Shaping a minibinder against a Mycolicibacterium cyclase

The target, a Mycolicibacterium cyclase: MVFNTQVADISRSRVVAAGQQAIWDVLADFGAISSWAPLVDHSSLLHADAQPPDQARRVQMGRITVIEKVVAIDAPTTLAYDIEGLPRIIAGLRNSWELAALPTGFTVVTLTTTVAIGPRAPQQLAERVVCRLAARQSEQLLAGLASLWEDRHAR

The starting binder, 73 residues long: MSEEEEEIFELFRMLLEFLEVLADGDDFDEEEIEDIEKIYEEFEEYVDEEDYSEEFEILLESFRELLEEIRRR

Predicted structure:
């Protein structure tokens, strides 16, 4: 896997007002990300009968369409997937979700994006740029996820 | 154009397209804008040591224009 070499990563975290299992059930419904992430216009499983860990989804965000393939799943704690369909100069792009329950019954949700482009100076610069932009996207995804419990009538 | 120069050009084109998508979604805050401006300047300096193609100069100008627009509103 391309992520065994030097890579750049960036993380964002948010406390979500829900239990870990409830949040997990939303994340693990892999084809349904467009239902809670306003950034995502359309999403669907590539193969409706696929089972974890073999799931992949098509995700459309504006003019960009990508394929996200599950690479690690440890319910109800960790979900990670590789993002494909980007220009070939991007050797790897991975999102990893990590859930950690708090004593309050709330959950800390962390989304880490890992970027691999290459070891040369312009490639390393590009890794930093992509990480910065990914962090903004991660904040939007975390906010969308959290809103499922912040705006509901039945808290 | 060398393979390295072609890779840098395609990388920069991809970054501009990605930035346009993000700008269409929401505003950048001041810290984000400053970081992106700094990265653009570093990228321009890296490739400016040689006589690069007119296409690359046009792409850099498009990037600068987008950053100026983002910074204004």
């Amino acid at each position: 896997m391309v992520f065994n070499t030097q890579v750049a990563d960036i993380s964002r975290s948010r406390v979500v007002a829900a239990g870990q299992q409830a949040i997990w059930d939303v994340l693990a419904d892999f084809g349904a990300i467009s239902s809670w992430a306003p950034l995502v216009d359309h999403s669907s499983l590539l193969h409706a009968d696929a089972q974890p860990p073999d799931q992949a989804r098509r995700v459309q965000m504006g003019r960009i369409t990508v394929i996200e393939k599950v690479v690690a799943i440890d319910a109800p704690t960790t979900l990670a997937y590789d993002i494909e369909g980007l220009p070939r100069i991007i050797a790897g792009l991975r999102n990893s979700w990590e859930l950690a329950a708090l004593p309050t019954g709330f959950t800390v949700v962390t989304l880490t994006t890992t970027v691999a482009i290459g070891p040369r100076a312009p490639q390393q610069l590009a890794e930093r740029v992509v990480c910065r932009l990914a962090a903004r996207q991660s904040e939007q995804l975390l906010a969308g996820l959290a809103s499922l419990w912040e705006d509901r009538h039945a808290r | 154009m060398s393979e390295e120069e072609e890779e840098i050009f395609e990388l920069f084109r991809m970054l501009l397209e990605f930035l346009e998508v993000l700008a269409d979604g929401d505003d950048f805050d001041e810290e984000e804008i400053e970081d992106i401006e700094k990265i653009y300047e570093e990228f321009e300096e890296y490739v400016d040591e040689e006589d690069y193609s007119e296409e690359f100069e046009i792409l850099l100008e498009s990037f600068r224009e987008l950053l100026e627009e983002i910074r204004r509103r």

The site combines a helical stretch of the target, from A121 to Q140, with nearby strand and loop residues, including L39, M61 to I64 and L86 to I90. Every structure and binding effect here is a computational prediction, and none is measured. Each round tests swaps on the parent, the best design so far. The starting binder has no reliably modelled position on the target.

Problem: What's the binding verdict on D35A?

Solution: No real change is predicted. Removing this negative charge from the binder's second helix leaves it without a settled pose, and the parent stays.

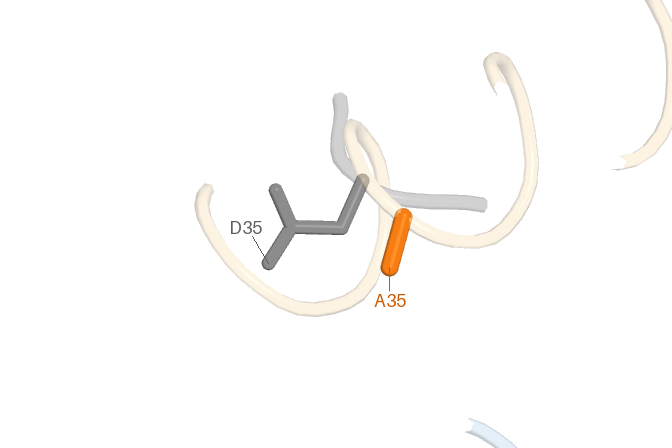
D35A, with no target residue near enough to draw; close-ups show old side chains in gray, new ones in orange and target residues in blue. These views use one predicted model apiece and draw its polar contacts as dashes; the discussion ignores those that don't recur across predictions.

Problem: Might L19E be expected to bind more poorly?

Solution: Yes, poorer binding is expected, so the swap is dropped. It puts a charge in place of a hydrophobic side chain on the first helix. Neither version docks convincingly, so contacts cannot explain the loss.

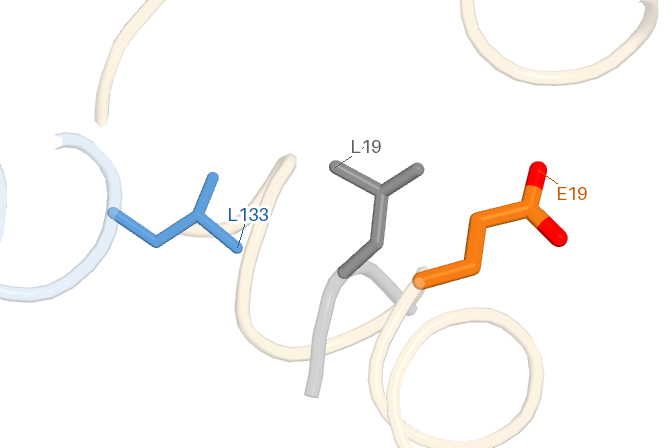
L19E beside target L133.

Problem: Is E42V a gain or a loss for binding?

Solution: Seemingly a wash in the model. Trading a second-helix glutamate for a small hydrophobic valine brings no defined interface, and the parent is unchanged.

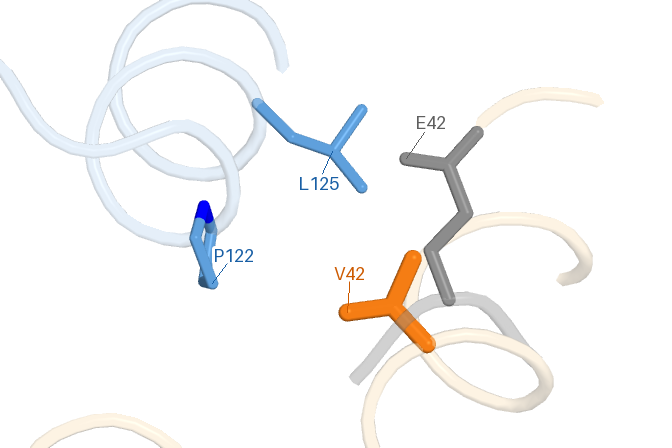
E42V with target P122 and L125.

Problem: Does E20K/Y46M hurt or help binding?

Solution: Neither, by prediction. A charge reversal on the first helix and the loss of a ring on the second leave the pose uncertain. Both are set aside.

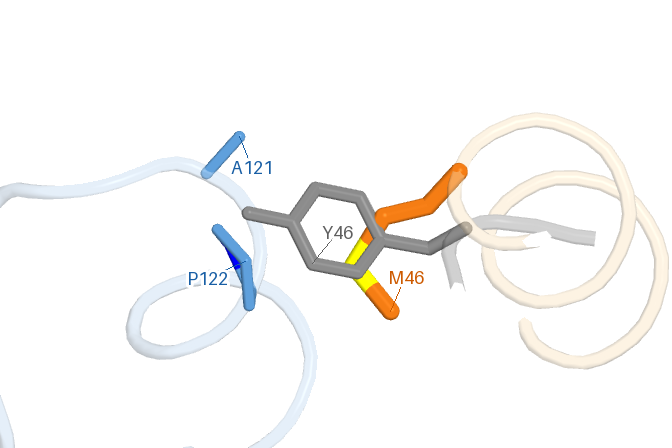
Y46M near target A121 and P122.

Problem: Is L11F favourable or unfavourable for binding?

Solution: Strongly favourable, as computed. The binder now has a well-defined pose, with F11 on its first helix resting against target P87, I89, I90, A126 and V129. A broad, rigid ring probably fills this hydrophobic pocket between loop and helix better than leucine can. This becomes the parent.

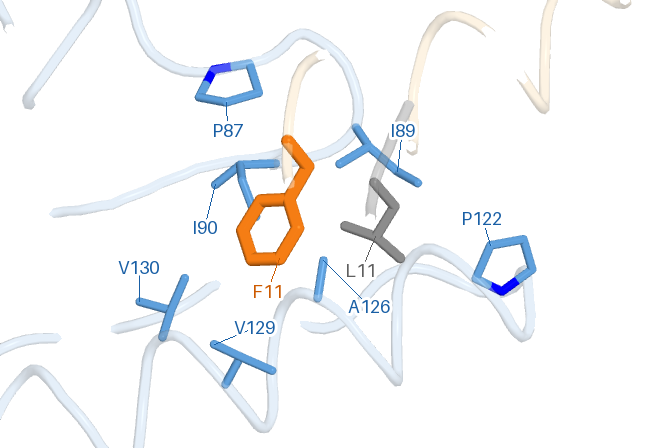
L11F among target P87, I89, I90, A126 and V129.

Problem: What's the verdict on V21Y?

Solution: Much weaker predicted binding. The parent's V21, on the first helix, touches target M61; with tyrosine, the pose is no longer dependable. The ring may be too bulky for this spot, so valine stays.

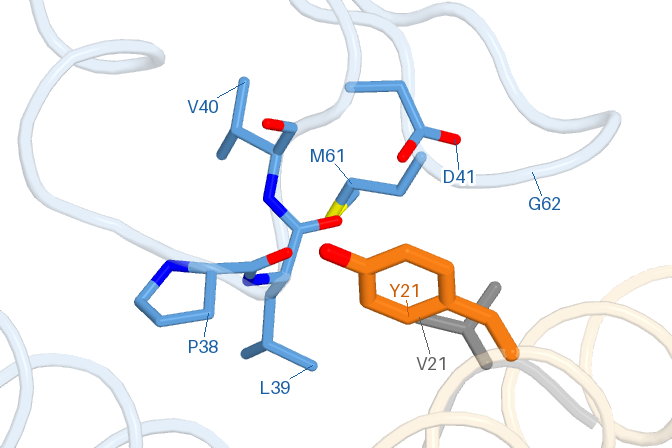
V21Y near target L39, M61 and G62.

Problem: Might F11I/E17N bind more poorly?

Solution: Yes, far poorer binding is expected. The pair removes the ring from the pocket and shortens the binder's E17, which lies against target R63 and I64. Docking becomes uncertain, either swap could be responsible, and neither is kept.

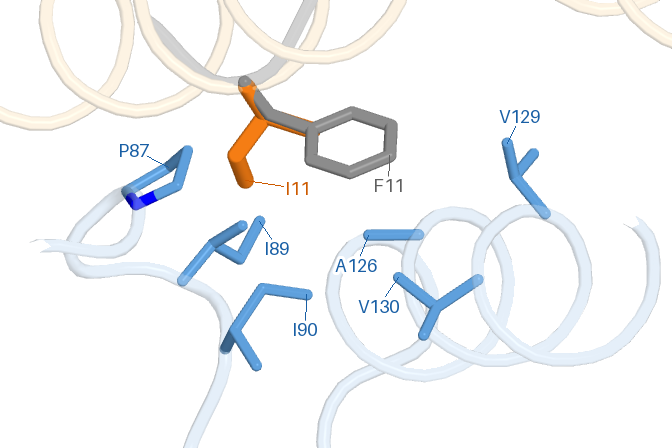
F11I among target P87, I89, I90, A126 and V129.

Problem: Would you call K38G a gain or a loss?

Solution: Apparently neither; predicted binding is similar. This second-helix position makes no lasting contact with the target as lysine or glycine, which may explain the indifference. The parent keeps K38.

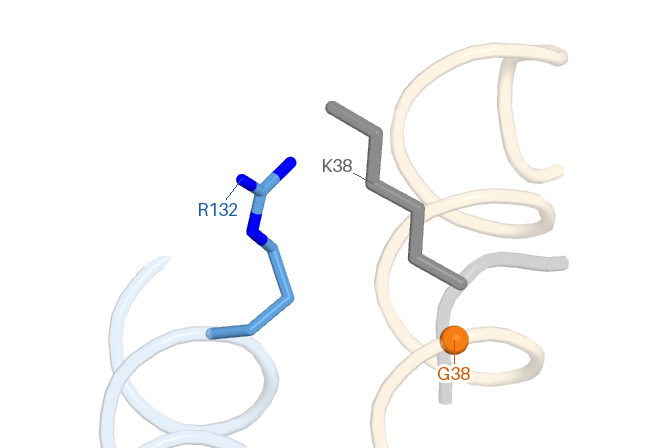
K38G near target R132.

Problem: Does L15M hurt or help?

Solution: It hurts predicted binding badly. The binder's L15, a helical turn from F11, leans on target V129, and methionine leaves no clear pose. Both are hydrophobic, so leucine's branched, less flexible shape may be what matters. L15 stays.

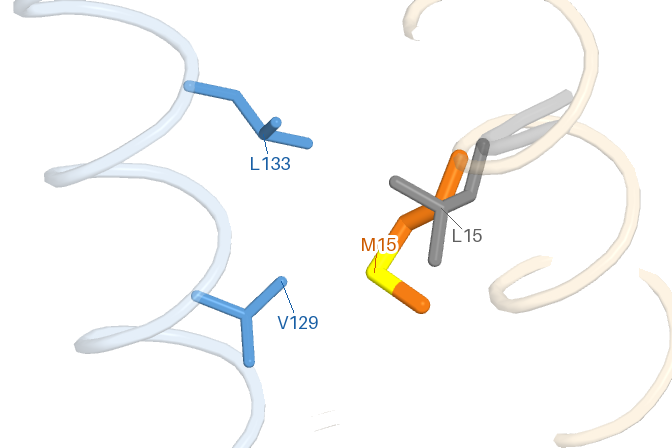
L15M with target V129 and L133.

Problem: Is E10M/V21I favourable or unfavourable?

Solution: Very unfavourable in the model, and both swaps are discarded. The binder's E10 sits against target P87, forms a salt bridge with R88 and hydrogen-bonds to its backbone. Methionine can make neither of those polar interactions, while isoleucine adds bulk beside target M61. The pose is lost, and the blame cannot be divided.

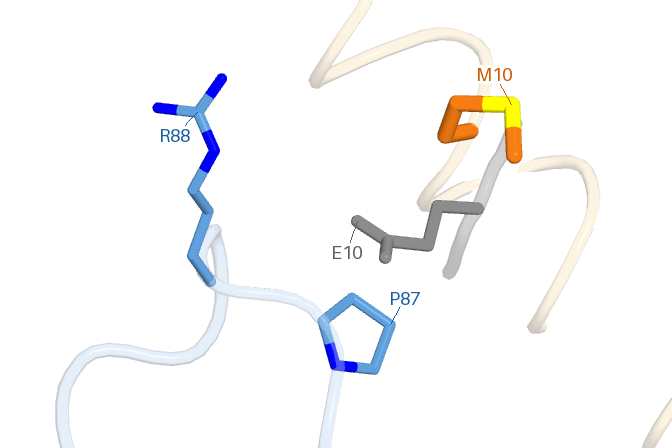
E10M beside target P87 and R88.

Problem: What's the binding verdict on E10F?

Solution: Much weaker binding is predicted, with no trustworthy pose. Here position 10 changes alone, suggesting that the parent relies on glutamate's pairing with target R88 and that a hydrophobic side chain is no substitute. E10 remains.

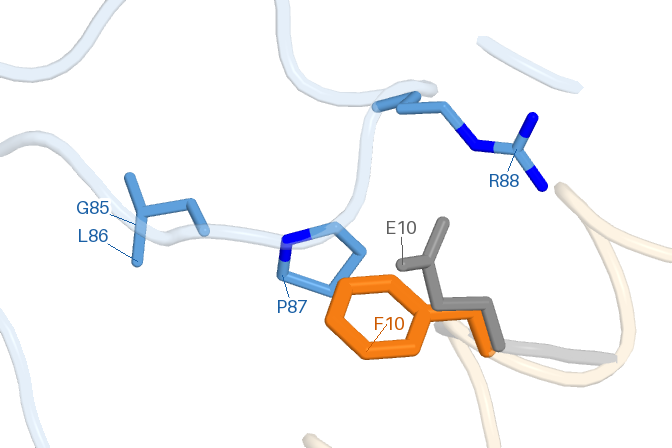
E10F against the target loop from G85 to R88.

Problem: Should we expect poorer binding from F11H/E17S?

Solution: Yes, far poorer, and the parent stands. Histidine offers a smaller, polar ring to the hydrophobic pocket, while serine probably falls short of target R63 and I64. Either could account for the loss of a defined interface.

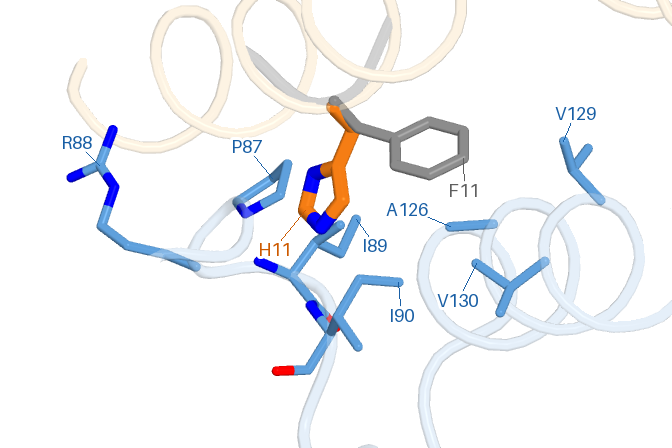
F11H among target P87, I89, I90, A126 and V129.

Problem: Is E7R/L22I a gain or a loss?

Solution: Seemingly a large loss, as modelled. The binder's E7 touches target R88 and I89 and pairs with R120, so arginine there may be repelled. At the other end of the first helix, L22 nestles against target L39, L133, R136 and Q137, its backbone hydrogen-bonded to R136; isoleucine branches earlier and may fit poorly. The variant has no firm pose and is dropped, with neither swap singled out.

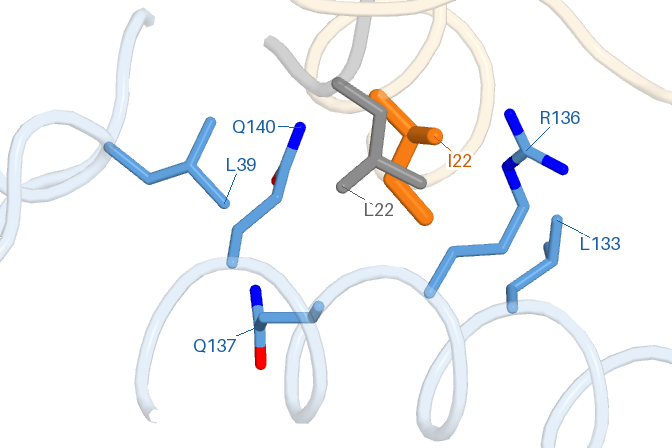
L22I among target L39, L133, R136, Q137 and Q140.

Problem: Does F11V help or hurt?

Solution: It hurts greatly, by prediction, and F11 stays. Valine is probably too short to span the pocket from target I89 to V129. Leucine, isoleucine, histidine and valine at position 11 have all left the docking unresolved, though isoleucine and histidine came with second swaps. The pocket appears to need both size and hydrophobicity.

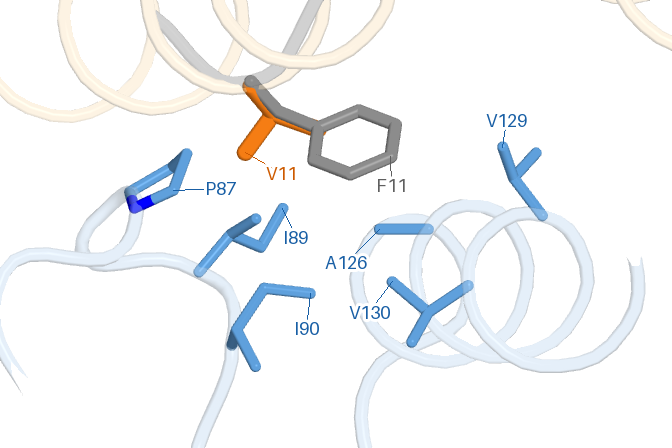
F11V among target P87, I89, I90, A126 and V129.

Problem: Is F28E favourable or unfavourable?

Solution: Sharply unfavourable for predicted binding. F28, in the loop joining the binder's first and second helices, lies against target R136. Glutamate could in principle pair with that arginine, yet the pose falls away. The ring may supply a packing surface or support the loop, and it is retained.

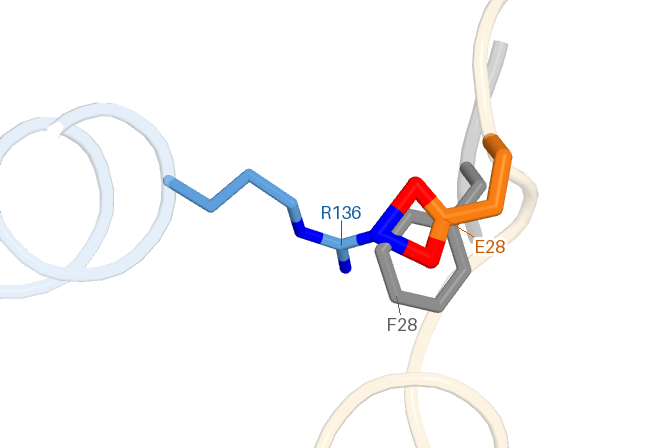
F28E beside target R136.

Problem: What's the verdict on I39F?

Solution: Stronger predicted binding. On the binder's second helix, I39 reaches only target V129, whereas F39 also covers L125 and A126. The larger ring plausibly buries more of the target helix's hydrophobic face. Elsewhere, the binder's L22 gains a backbone hydrogen bond to target Q140 and its E31 a salt bridge to R132, while its E7 slips off I89. This is the new parent.

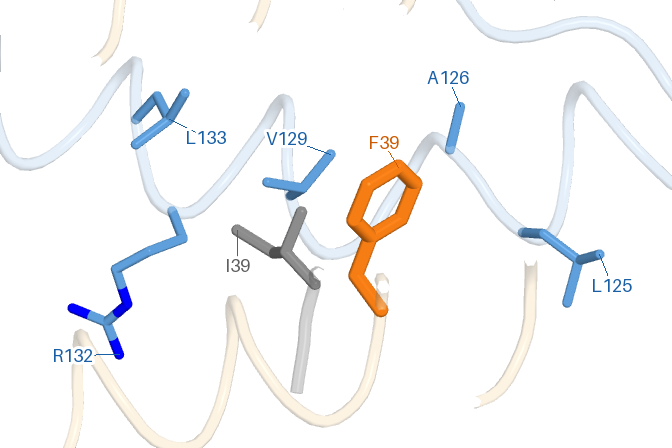
I39F with target L125, A126 and V129.

Problem: Might E7N/M14F be expected to bind more poorly?

Solution: No, it should bind better, and both swaps are carried forward. On the first helix, F14 keeps methionine's contacts with target I64, L86 and P87 and adds I90. N7 gives up glutamate's contact with R88 and salt bridge to R120, and touches I89 instead. Meanwhile the binder's I8 loses target P122, and its F11 loses P87 and V129. Fuller hydrophobic packing by F14 is a plausible cause, but neither swap is tested alone.

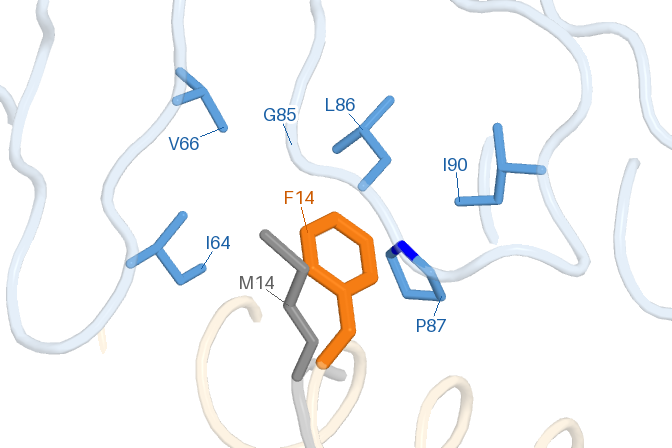
M14F among target I64, L86, P87 and I90.

The best design overall carries E7N/L11F/M14F/I39F. It has a confidently modelled interface and is predicted to bind far better than the start.

Its sequence: MSEEEENIFEFFRFLLEFLEVLADGDDFDEEEIEDIEKFYEEFEEYVDEEDYSEEFEILLESFRELLEEIRRR

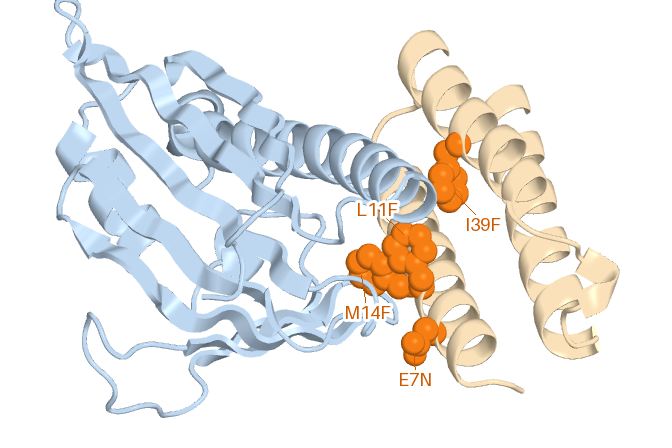
The final complex, with the target in pale blue, the binder in pale orange and side chains that differ from the start as orange spheres.

For this target, the predictions favor large hydrophobic rings at the centre of the interface. The binder's F11 has the strongest support, finishing against target I89, I90, A126 and V130. F39 covers target L125 and V129, and F14, whose evidence is shared with N7, sits between I64 and the L86 to I90 loop. Around them, the models favor keeping leucine at binder position 15, a small valine at 21 and phenylalanine at 28. The binder's F18, L22 and I36 all meet target L133, though none is varied alone.

The rim is rich in arginine, and the final model answers it with acids: binder E20 pairs with target R63, E31 and D35 with R132, E32 with R136, and E42 with R128. Their individual worth is untested in this pose. Glutamate is also favored at binder position 10, although its salt bridge to target R88 is absent from the final model.

The predictions argue against shrinking F11, replacing L15 with methionine, or putting an acid at binder position 19 or 28. They also discourage adding rings indiscriminately: phenylalanine at 10 and tyrosine at 21 both cost the pose. Added bulk appears to pay where the target offers a hydrophobic surface with room to spare.